How do you grip a surface that is crowded with charge? The site here lies on an HTH ArsR-type domain-containing protein from Spirochaetales. Acidic side chains cluster along a loop and a helix, with basic and aromatic ones nearby, and any polar group that a binder buries needs a partner to replace the water it loses.

The target sequence: MEIDFAKGSLILKAIADPTRICIVHILSCDEMCVCDLQEYFKLTQPTLSHHLGQLKAVGVVTSRREGKWMYYSINRDVVKFLTGFLDSVFLPGSECLCRTLETFGTGKETSC

The starting binder, a nanobody: EVQLVESGGGLVQAGGSLRLSCVASGITIGDGGKAWYRQPPGNERDWVATINRVSTHYADSVKGRFTVSRDNAKNTLYLQMNSLEPEDTATYYCWDNRNDIWGQGTLVTVSS

The predicted pose of the binder on its target:
């Protein structure tokens, strides 16, 4: 019910990059290792691994190791969080922050 | 509802062959990564093989002997096991990455 502006902001910052949001889109279809992802990008493995590290740090992707391969996949729980976060920010219901002031013409400072 | 049902296990002589099937319902077998795992008696579950739309990968212990494949028309994942060894004795499970769903397992026993 309460909006987690800090968590939502961190996730948005991580995906606000053309390369990283494209990686997220591709991983929503299928889990992939870095070499699989190279089929879709003209980027080196170190560059792709750097982007994947940034996504993993905020939980947008997860990884699992099988043998010598590291597979990445989208974190469905974080996707659910982000869609709910955006709904709360843009389509407020009865619990909108603006209603906590309950003043006419005077306005009071509130905290995000 | 999403289900995976393995079949094709049984008793086989060393050096023999066996094909396992994993029939999916509620999902499309071609969507998302799929994998085979096995659990030898009294041991932890081990990774066997992974298939996604780009590549297939195998554990070193089965590489060259096992082949994973999918048949979209039958919505079925396969594991072709050749040159079976007693060490391959285990309960074999199929796994769907996208939904984190496991089958019930099928027992393979390889006699010397």
């Amino acid at each position: 019910m309460e909006i987690d502006f800090a968590k939502g902001s961190l996730i948005l910052k991580a995906i606000a990059d053309p390369t990283r949001i494209c990686i997220v889109h591709i991983l929503s279809c299928d889990e992939m290792c870095v070499c699989d992802l190279q089929e879709y990008f003209k980027l080196t493995q170190p560059t792709l691994s750097h982007h994947l590290g940034q996504l993993k740090a905020v939980g947008v992707v997860t990884s699992r190791r099988e043998g010598k391969w590291m597979y990445y996949s989208i974190n469905r729980d974080v996707v659910k969080f982000l869609t709910g976060f955006l709904d709360s920010v843009f389509l407020p219901g009865s619990e909108c922050l603006c209603r906590t002031l309950e003043t006419f013409g005077t306005g009071k400072e509130t905290s995000c | 509802e999403v289900q995976l049902v393995e079949s094709g296990g049984g008793l086989v002589q060393a050096g023999g062959s066996l094909r396992l099937s994993c029939v999916a319902s509620g999902i499309t077998i071609g969507d998302g990564g799929k994998a085979w795992y096995r659990q030898p008696p009294g041991n932890e579950r081990d990774w066997v093989a992974t298939i996604n739309r780009v590549s297939t990968h195998y554990a070193d212990s089965v590489k060259g002997r096992f082949t994973v494949s999918r048949d979209n028309a039958k919505n079925t994942l396969y594991l072709q096991m050749n040159s079976l060894e007693p060490e391959d004795t285990a309960t074999y499970y199929c796994w769907d990455n996208r939904n984190d769903i496991w089958g019930q397992g099928t027992l393979v026993t390889v006699s010397s």

Every structure and binding effect I describe is a model's prediction, and none should be taken as an experimental result. Numbering runs sequentially along each chain, without an antibody scheme, and a numbered residue belongs to the target unless I say it is the binder's. Each mutant is built on the best design so far, the working design, and compared with it.

We begin in CDR2 with S to E at position 55, where the serine hydrogen bonds to D36. This is predicted to weaken binding sharply, so the serine stays. The model cannot place the mutant with confidence, but trading a small hydrogen bond donor for a longer, negative side chain beside an aspartate is a plausible cause.

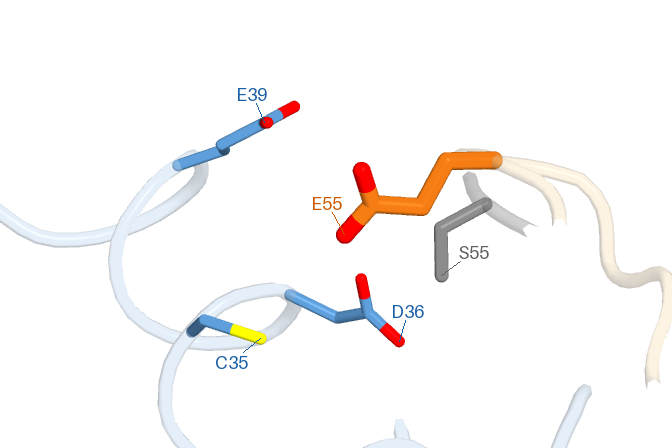
S to E at position 55, with the old side chain in gray, the new one in orange, and target C35, D36 and E39 in blue. The close-ups each come from a single predicted structure, whose polar contacts are dashed; the discussion ignores those that don't recur across predictions.

Over in CDR3, take N to Y at position 97. The asparagine lies against E31 and hydrogen bonds to it. The mutant comes out ahead in the prediction and becomes the working design. Tyrosine rests on L27, C29, D30, E31 and S73, and hydrogen bonds to the backbone of L27 and I74, while its own backbone bonds to R76. The likely advantage is a broad ring that covers surface and carries a hydroxyl out to main-chain partners.

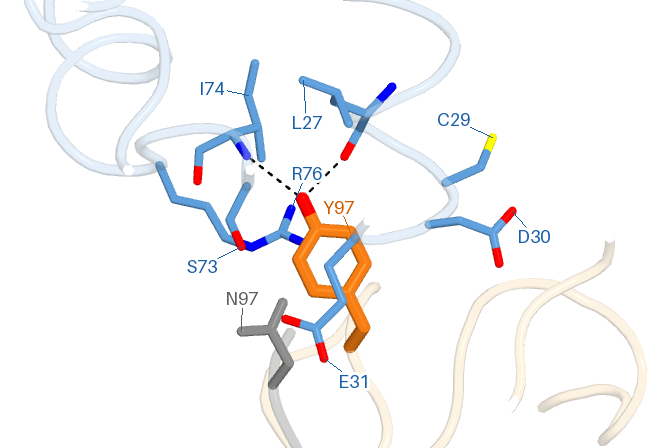
N to Y at position 97, with target L27, C29, D30, E31, S73, I74 and R76.

Now two substitutions together: V to H at position 54, where valine touches D36, E39 and Y40, and Y to R at position 97, replacing the ring we just met. Predicted binding is about unchanged, and we keep the working design. The pose shifts. Histidine retains valine's neighbors and hydrogen bonds to Y40; arginine forms salt bridges with D30 and E31 but approaches the positive R64. Those gains may offset the lost tyrosine contacts.

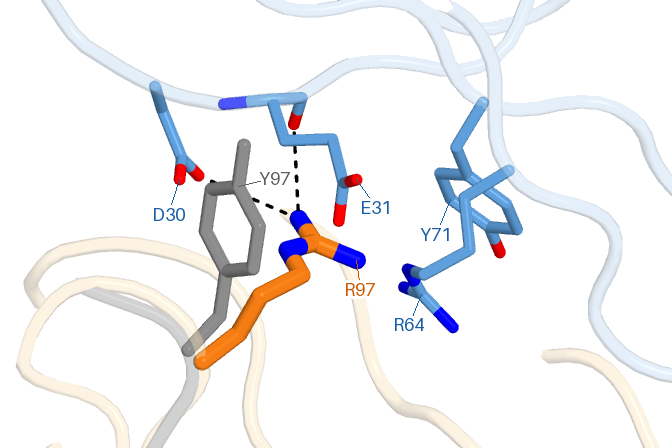
Y to R at position 97, with the old binder laid onto the new pose, and target D30, E31, R64 and Y71.

What about Y to H at position 97, replacing the tyrosine that reaches L27 and I74? By the model, this mutant is less likely to bind, and we leave it. Histidine hydrogen bonds to E31 and lies against it and R64. The smaller ring seems unable to reach tyrosine's backbone partners.

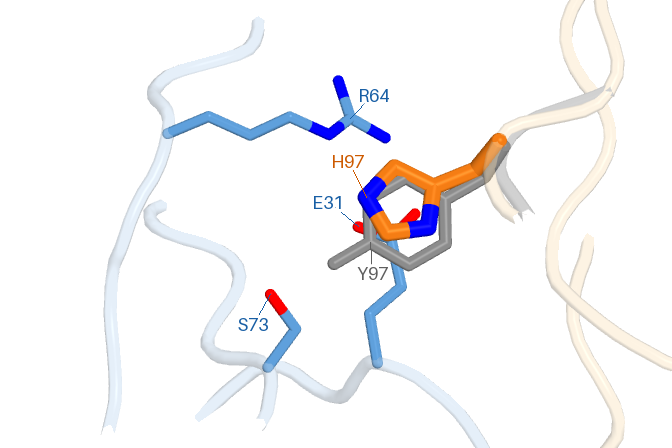
Y to H at position 97, with the old binder laid onto the new pose, and target E31, R64 and S73.

Next door is R to I at position 98. The arginine leans on C29, and its backbone hydrogen bonds to R76. The substitution is expected to enhance affinity, and it joins the working design. Isoleucine keeps both interactions, and binder positions 52 and 54 pick up contact with M32. The contacts say little about why; perhaps a compact hydrophobic group suits C29 better than a flexible cation in the vicinity of R76.

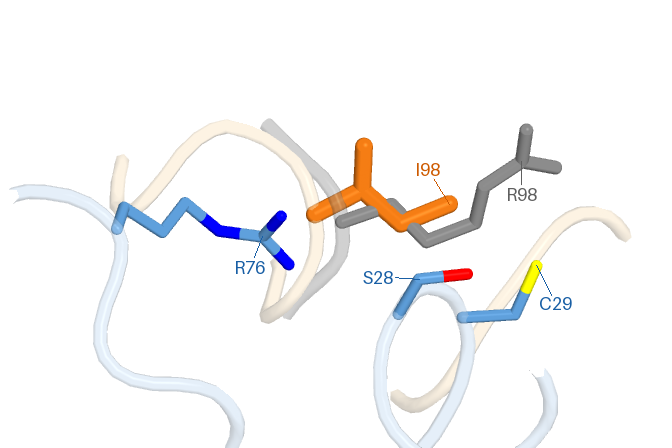
R to I at position 98, with target S28, C29 and R76.

We then pair H to Q at position 57 with I to E at position 98. The histidine sits against W69 and Y71 and hydrogen bonds to Y71; the isoleucine has its contacts with C29 and R76. The pair falls far behind in the prediction and is dropped. No reliable pose emerges. Losing a ring beside aromatics could hurt, as could putting charge against C29, and we cannot separate the two.

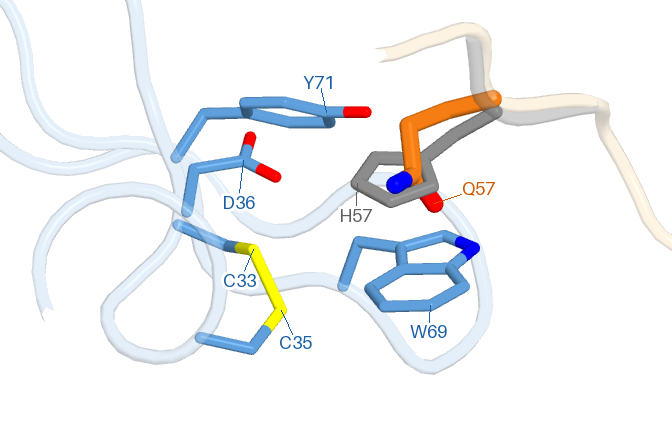
H to Q at position 57, laid onto the earlier design's pose, with target C33, C35, D36, W69 and Y71.

Here is Y to R at position 97 on its own, again replacing the tyrosine that spans L27 to S73. This time it is predicted to be very harmful, and tyrosine stays. Arginine makes a salt bridge with E31 but lies near R64, and the bonds to L27 and I74 vanish. One ion pair apparently cannot replace that fit. The earlier arginine mutant differed at both positions 54 and 98, so we cannot say what cushioned it.

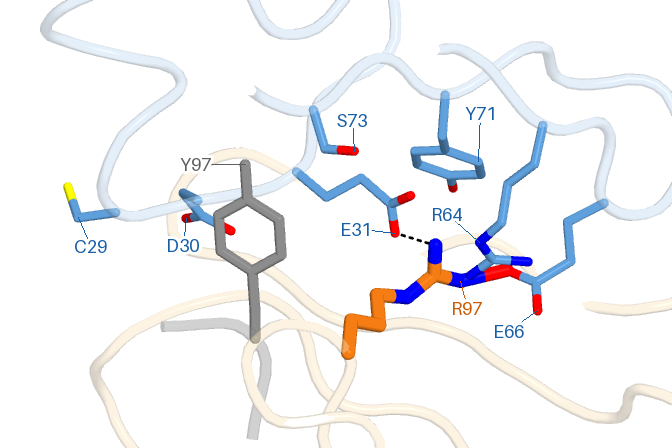
Y to R at position 97, with target C29, D30, E31, R64, E66, Y71 and S73.

Back in CDR2, consider T to L at position 50 with V to Y at position 54. Threonine touches Y71, and valine touches M32, D36, E39 and Y40. The expected effect is reduced affinity, so neither is kept. Leucine adds contact with E31, while tyrosine hydrogen bonds to Y40 but leaves D36. The binder's framework also loses its bond from Y37 to R64 and its contact from W47 to W69, suggesting that added bulk at one position or both unsettles the fit.

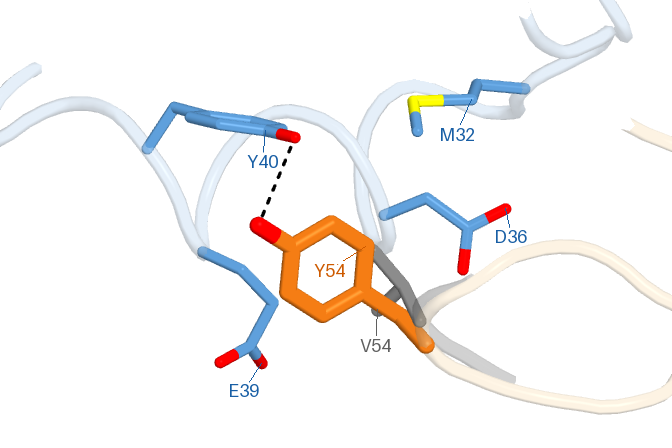
V to Y at position 54, with target M32, D36, E39 and Y40.

The next mutant combines G to S at position 33, in CDR1, with V to I at position 54. Glycine's backbone hydrogen bonds to C29 and D30, and valine has the same neighbors as before. The model makes this mutant more likely to bind, and both substitutions enter the working design. Serine preserves those backbone bonds and adds bonds to D30 and the backbone of E31. Isoleucine covers D36, E39 and Y40, though not M32. The hydroxyl is an attractive explanation, but either substitution could be responsible.

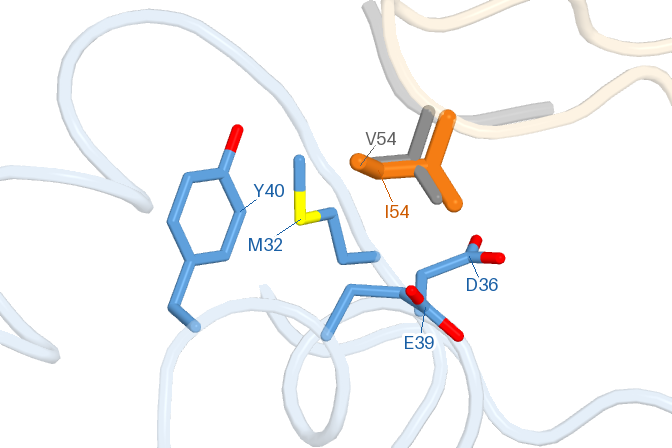
V to I at position 54, with target M32, D36, E39 and Y40.

Now G to L at position 32, where glycine only grazes C29 and D30, together with I to L at position 54, where isoleucine meets D36, E39 and Y40. A large loss of affinity is predicted, and we discard the pair. Leucine at 54 keeps the same partners, and leucine at 32 presses on D30. The binder's S33 loses its bonds to the backbone of C29 and E31, so crowding in CDR1 is a suspect, though the changed branching at 54 may also matter.

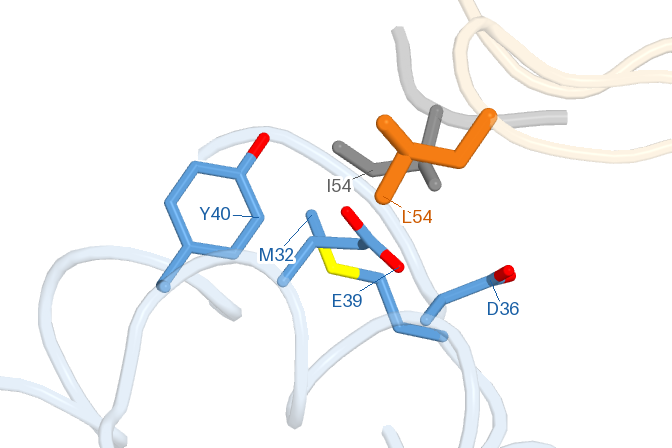
I to L at position 54, with target M32, D36, E39 and Y40.

With S to Y at position 55, we revisit the serine bonded to D36. This mutant is far less likely to bind, by the model, so serine remains. Tyrosine lies on D36 and E39 and hydrogen bonds to E39, while the binder's H57 trades its bond with Y71 for one with D36. Taken with the glutamate result, this suggests the position needs a short donor for D36.

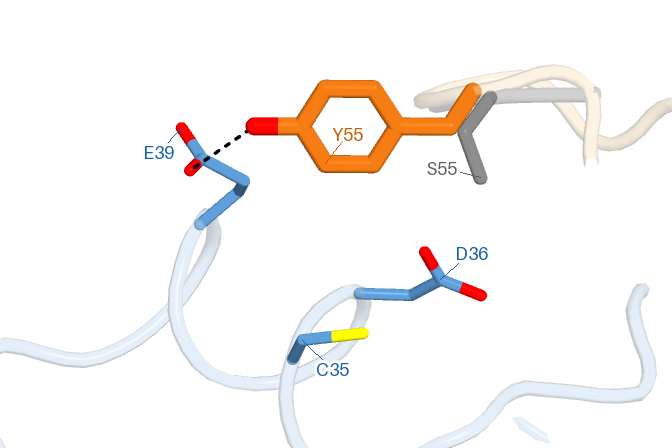
S to Y at position 55, with target C35, D36 and E39.

Y to H at position 97 returns in the current background, where tyrosine still bonds to L27 and I74. It comes out far behind in the prediction and is set aside. Histidine merely rests on E31, and the binder's S33 loses bonds to C29, D30 and the backbone of E31. Tyrosine may therefore also help hold CDR1 in register.

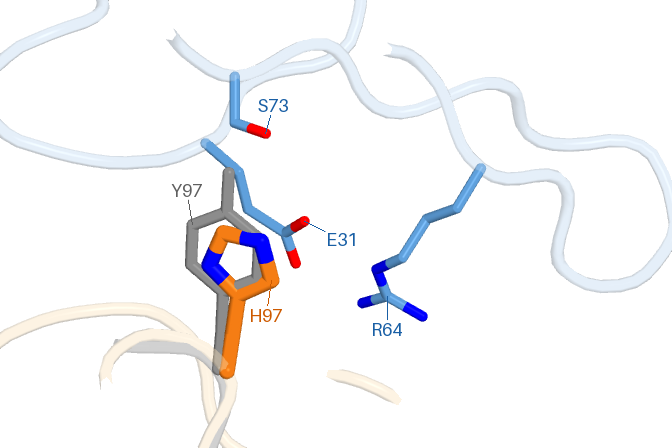
Y to H at position 97, with the old binder laid onto the new pose, and target E31, R64 and S73.

Then comes I to V at position 98, where isoleucine touches C29. This is predicted to be harmless but no real help, so we keep isoleucine. Valine also touches C29, and its backbone bonds to R76, while the binder's Y37 loses its bond to R64. Either branched hydrophobic residue seems adequate.

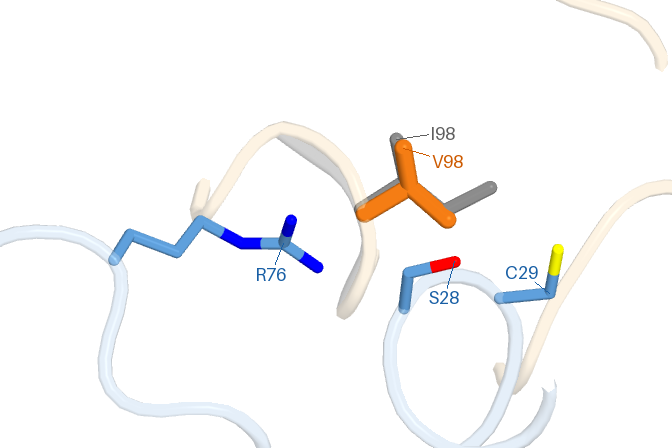
I to V at position 98, with target S28, C29 and R76.

Consider S to L at position 33 with N to T at position 52. Serine bonds to C29, D30 and E31; asparagine rests on D30 and bonds to D36 and the backbone of E31. Together they are expected to reduce affinity greatly, and neither is adopted. The model finds no dependable placement. Leucine lacks the hydroxyl and threonine is shorter than the amide, so either could break this polar network.

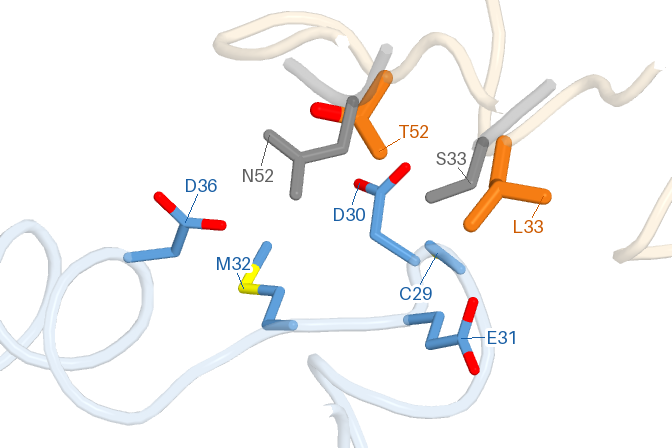
S to L at position 33 and N to T at position 52, with target C29, D30, E31, M32 and D36.

N to Y at position 52 changes only that asparagine, the link between E31 and D36. The prediction is much weaker binding, and the working design stands. The pose is too uncertain to read, but a large ring may not fit where the amide does.

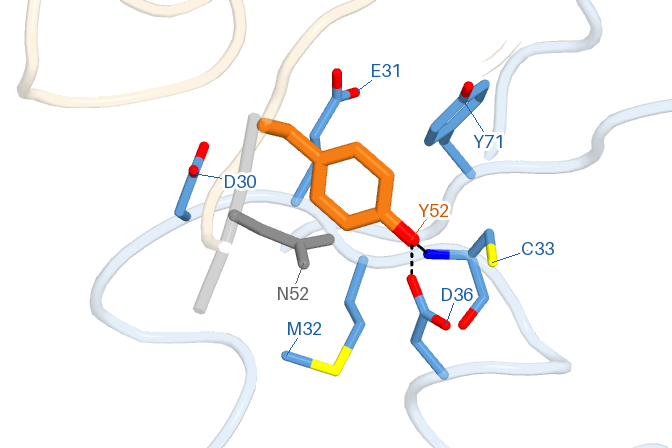
N to Y at position 52, with target D30, E31, M32, C33, D36 and Y71.

And N to R at position 52, replacing the same link with a positive charge? This too is predicted to be very harmful, and asparagine stays. Arginine forms salt bridges with E31 and E66 and touches Y71, but it nears R64 and abandons D36. The binder's S33 also loses its bonds to the backbone of C29 and E31. Precise size and hydrogen bond geometry seem to matter more here than opposite charge.

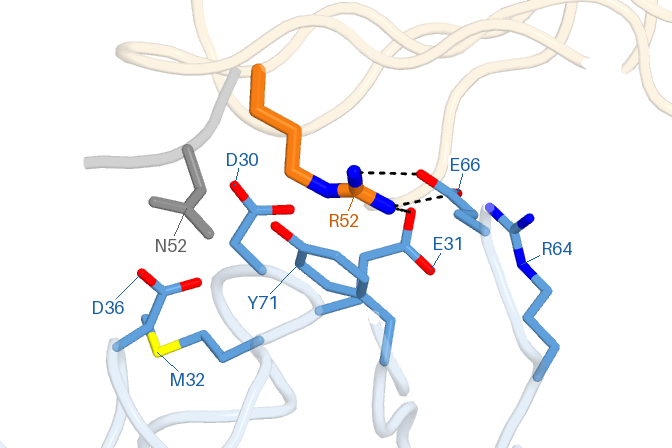
N to R at position 52, with target D30, E31, M32, D36, R64, E66 and Y71.

The best design overall thus carries G to S at position 33, V to I at position 54, N to Y at position 97 and R to I at position 98. It comes out far ahead of the start in the prediction, with moderate confidence in its interface.

Its sequence: EVQLVESGGGLVQAGGSLRLSCVASGITIGDGSKAWYRQPPGNERDWVATINRISTHYADSVKGRFTVSRDNAKNTLYLQMNSLEPEDTATYYCWDYINDIWGQGTLVTVSS

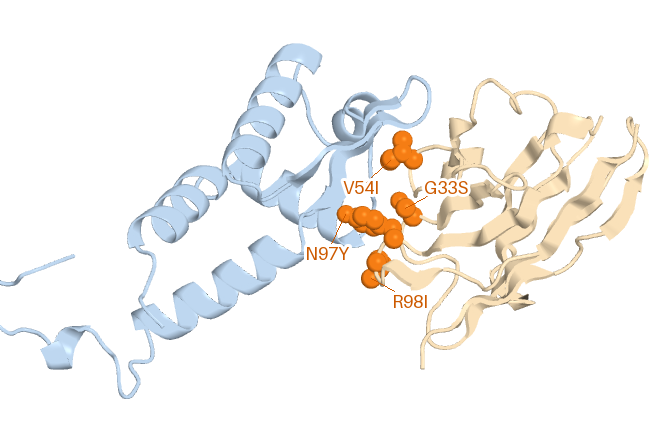
The whole final complex, with the target in pale blue, the binder in pale orange, and side chains that differ from the start as orange spheres.

So what does this target want? The predictions favor tyrosine at binder position 97, covering the C29 to E31 loop and reaching the backbone of L27 and I74, with isoleucine or valine at 98 against C29. They favor compact polar residues facing the acids: asparagine at 52 between E31 and D36, and serine at 55 on D36. Serine at 33 and isoleucine at 54 are favored as a pair. Around them, the binder's R53 pairs with D30, its Y37 and W47 meet the stretch from R64 to W69, and its T50 and H57 meet Y71, though none of these is tested alone. The predictions argue against larger residues at 52 and 55, against histidine at 97, and against giving up well-placed hydrogen bonds for an arginine salt bridge close to R64.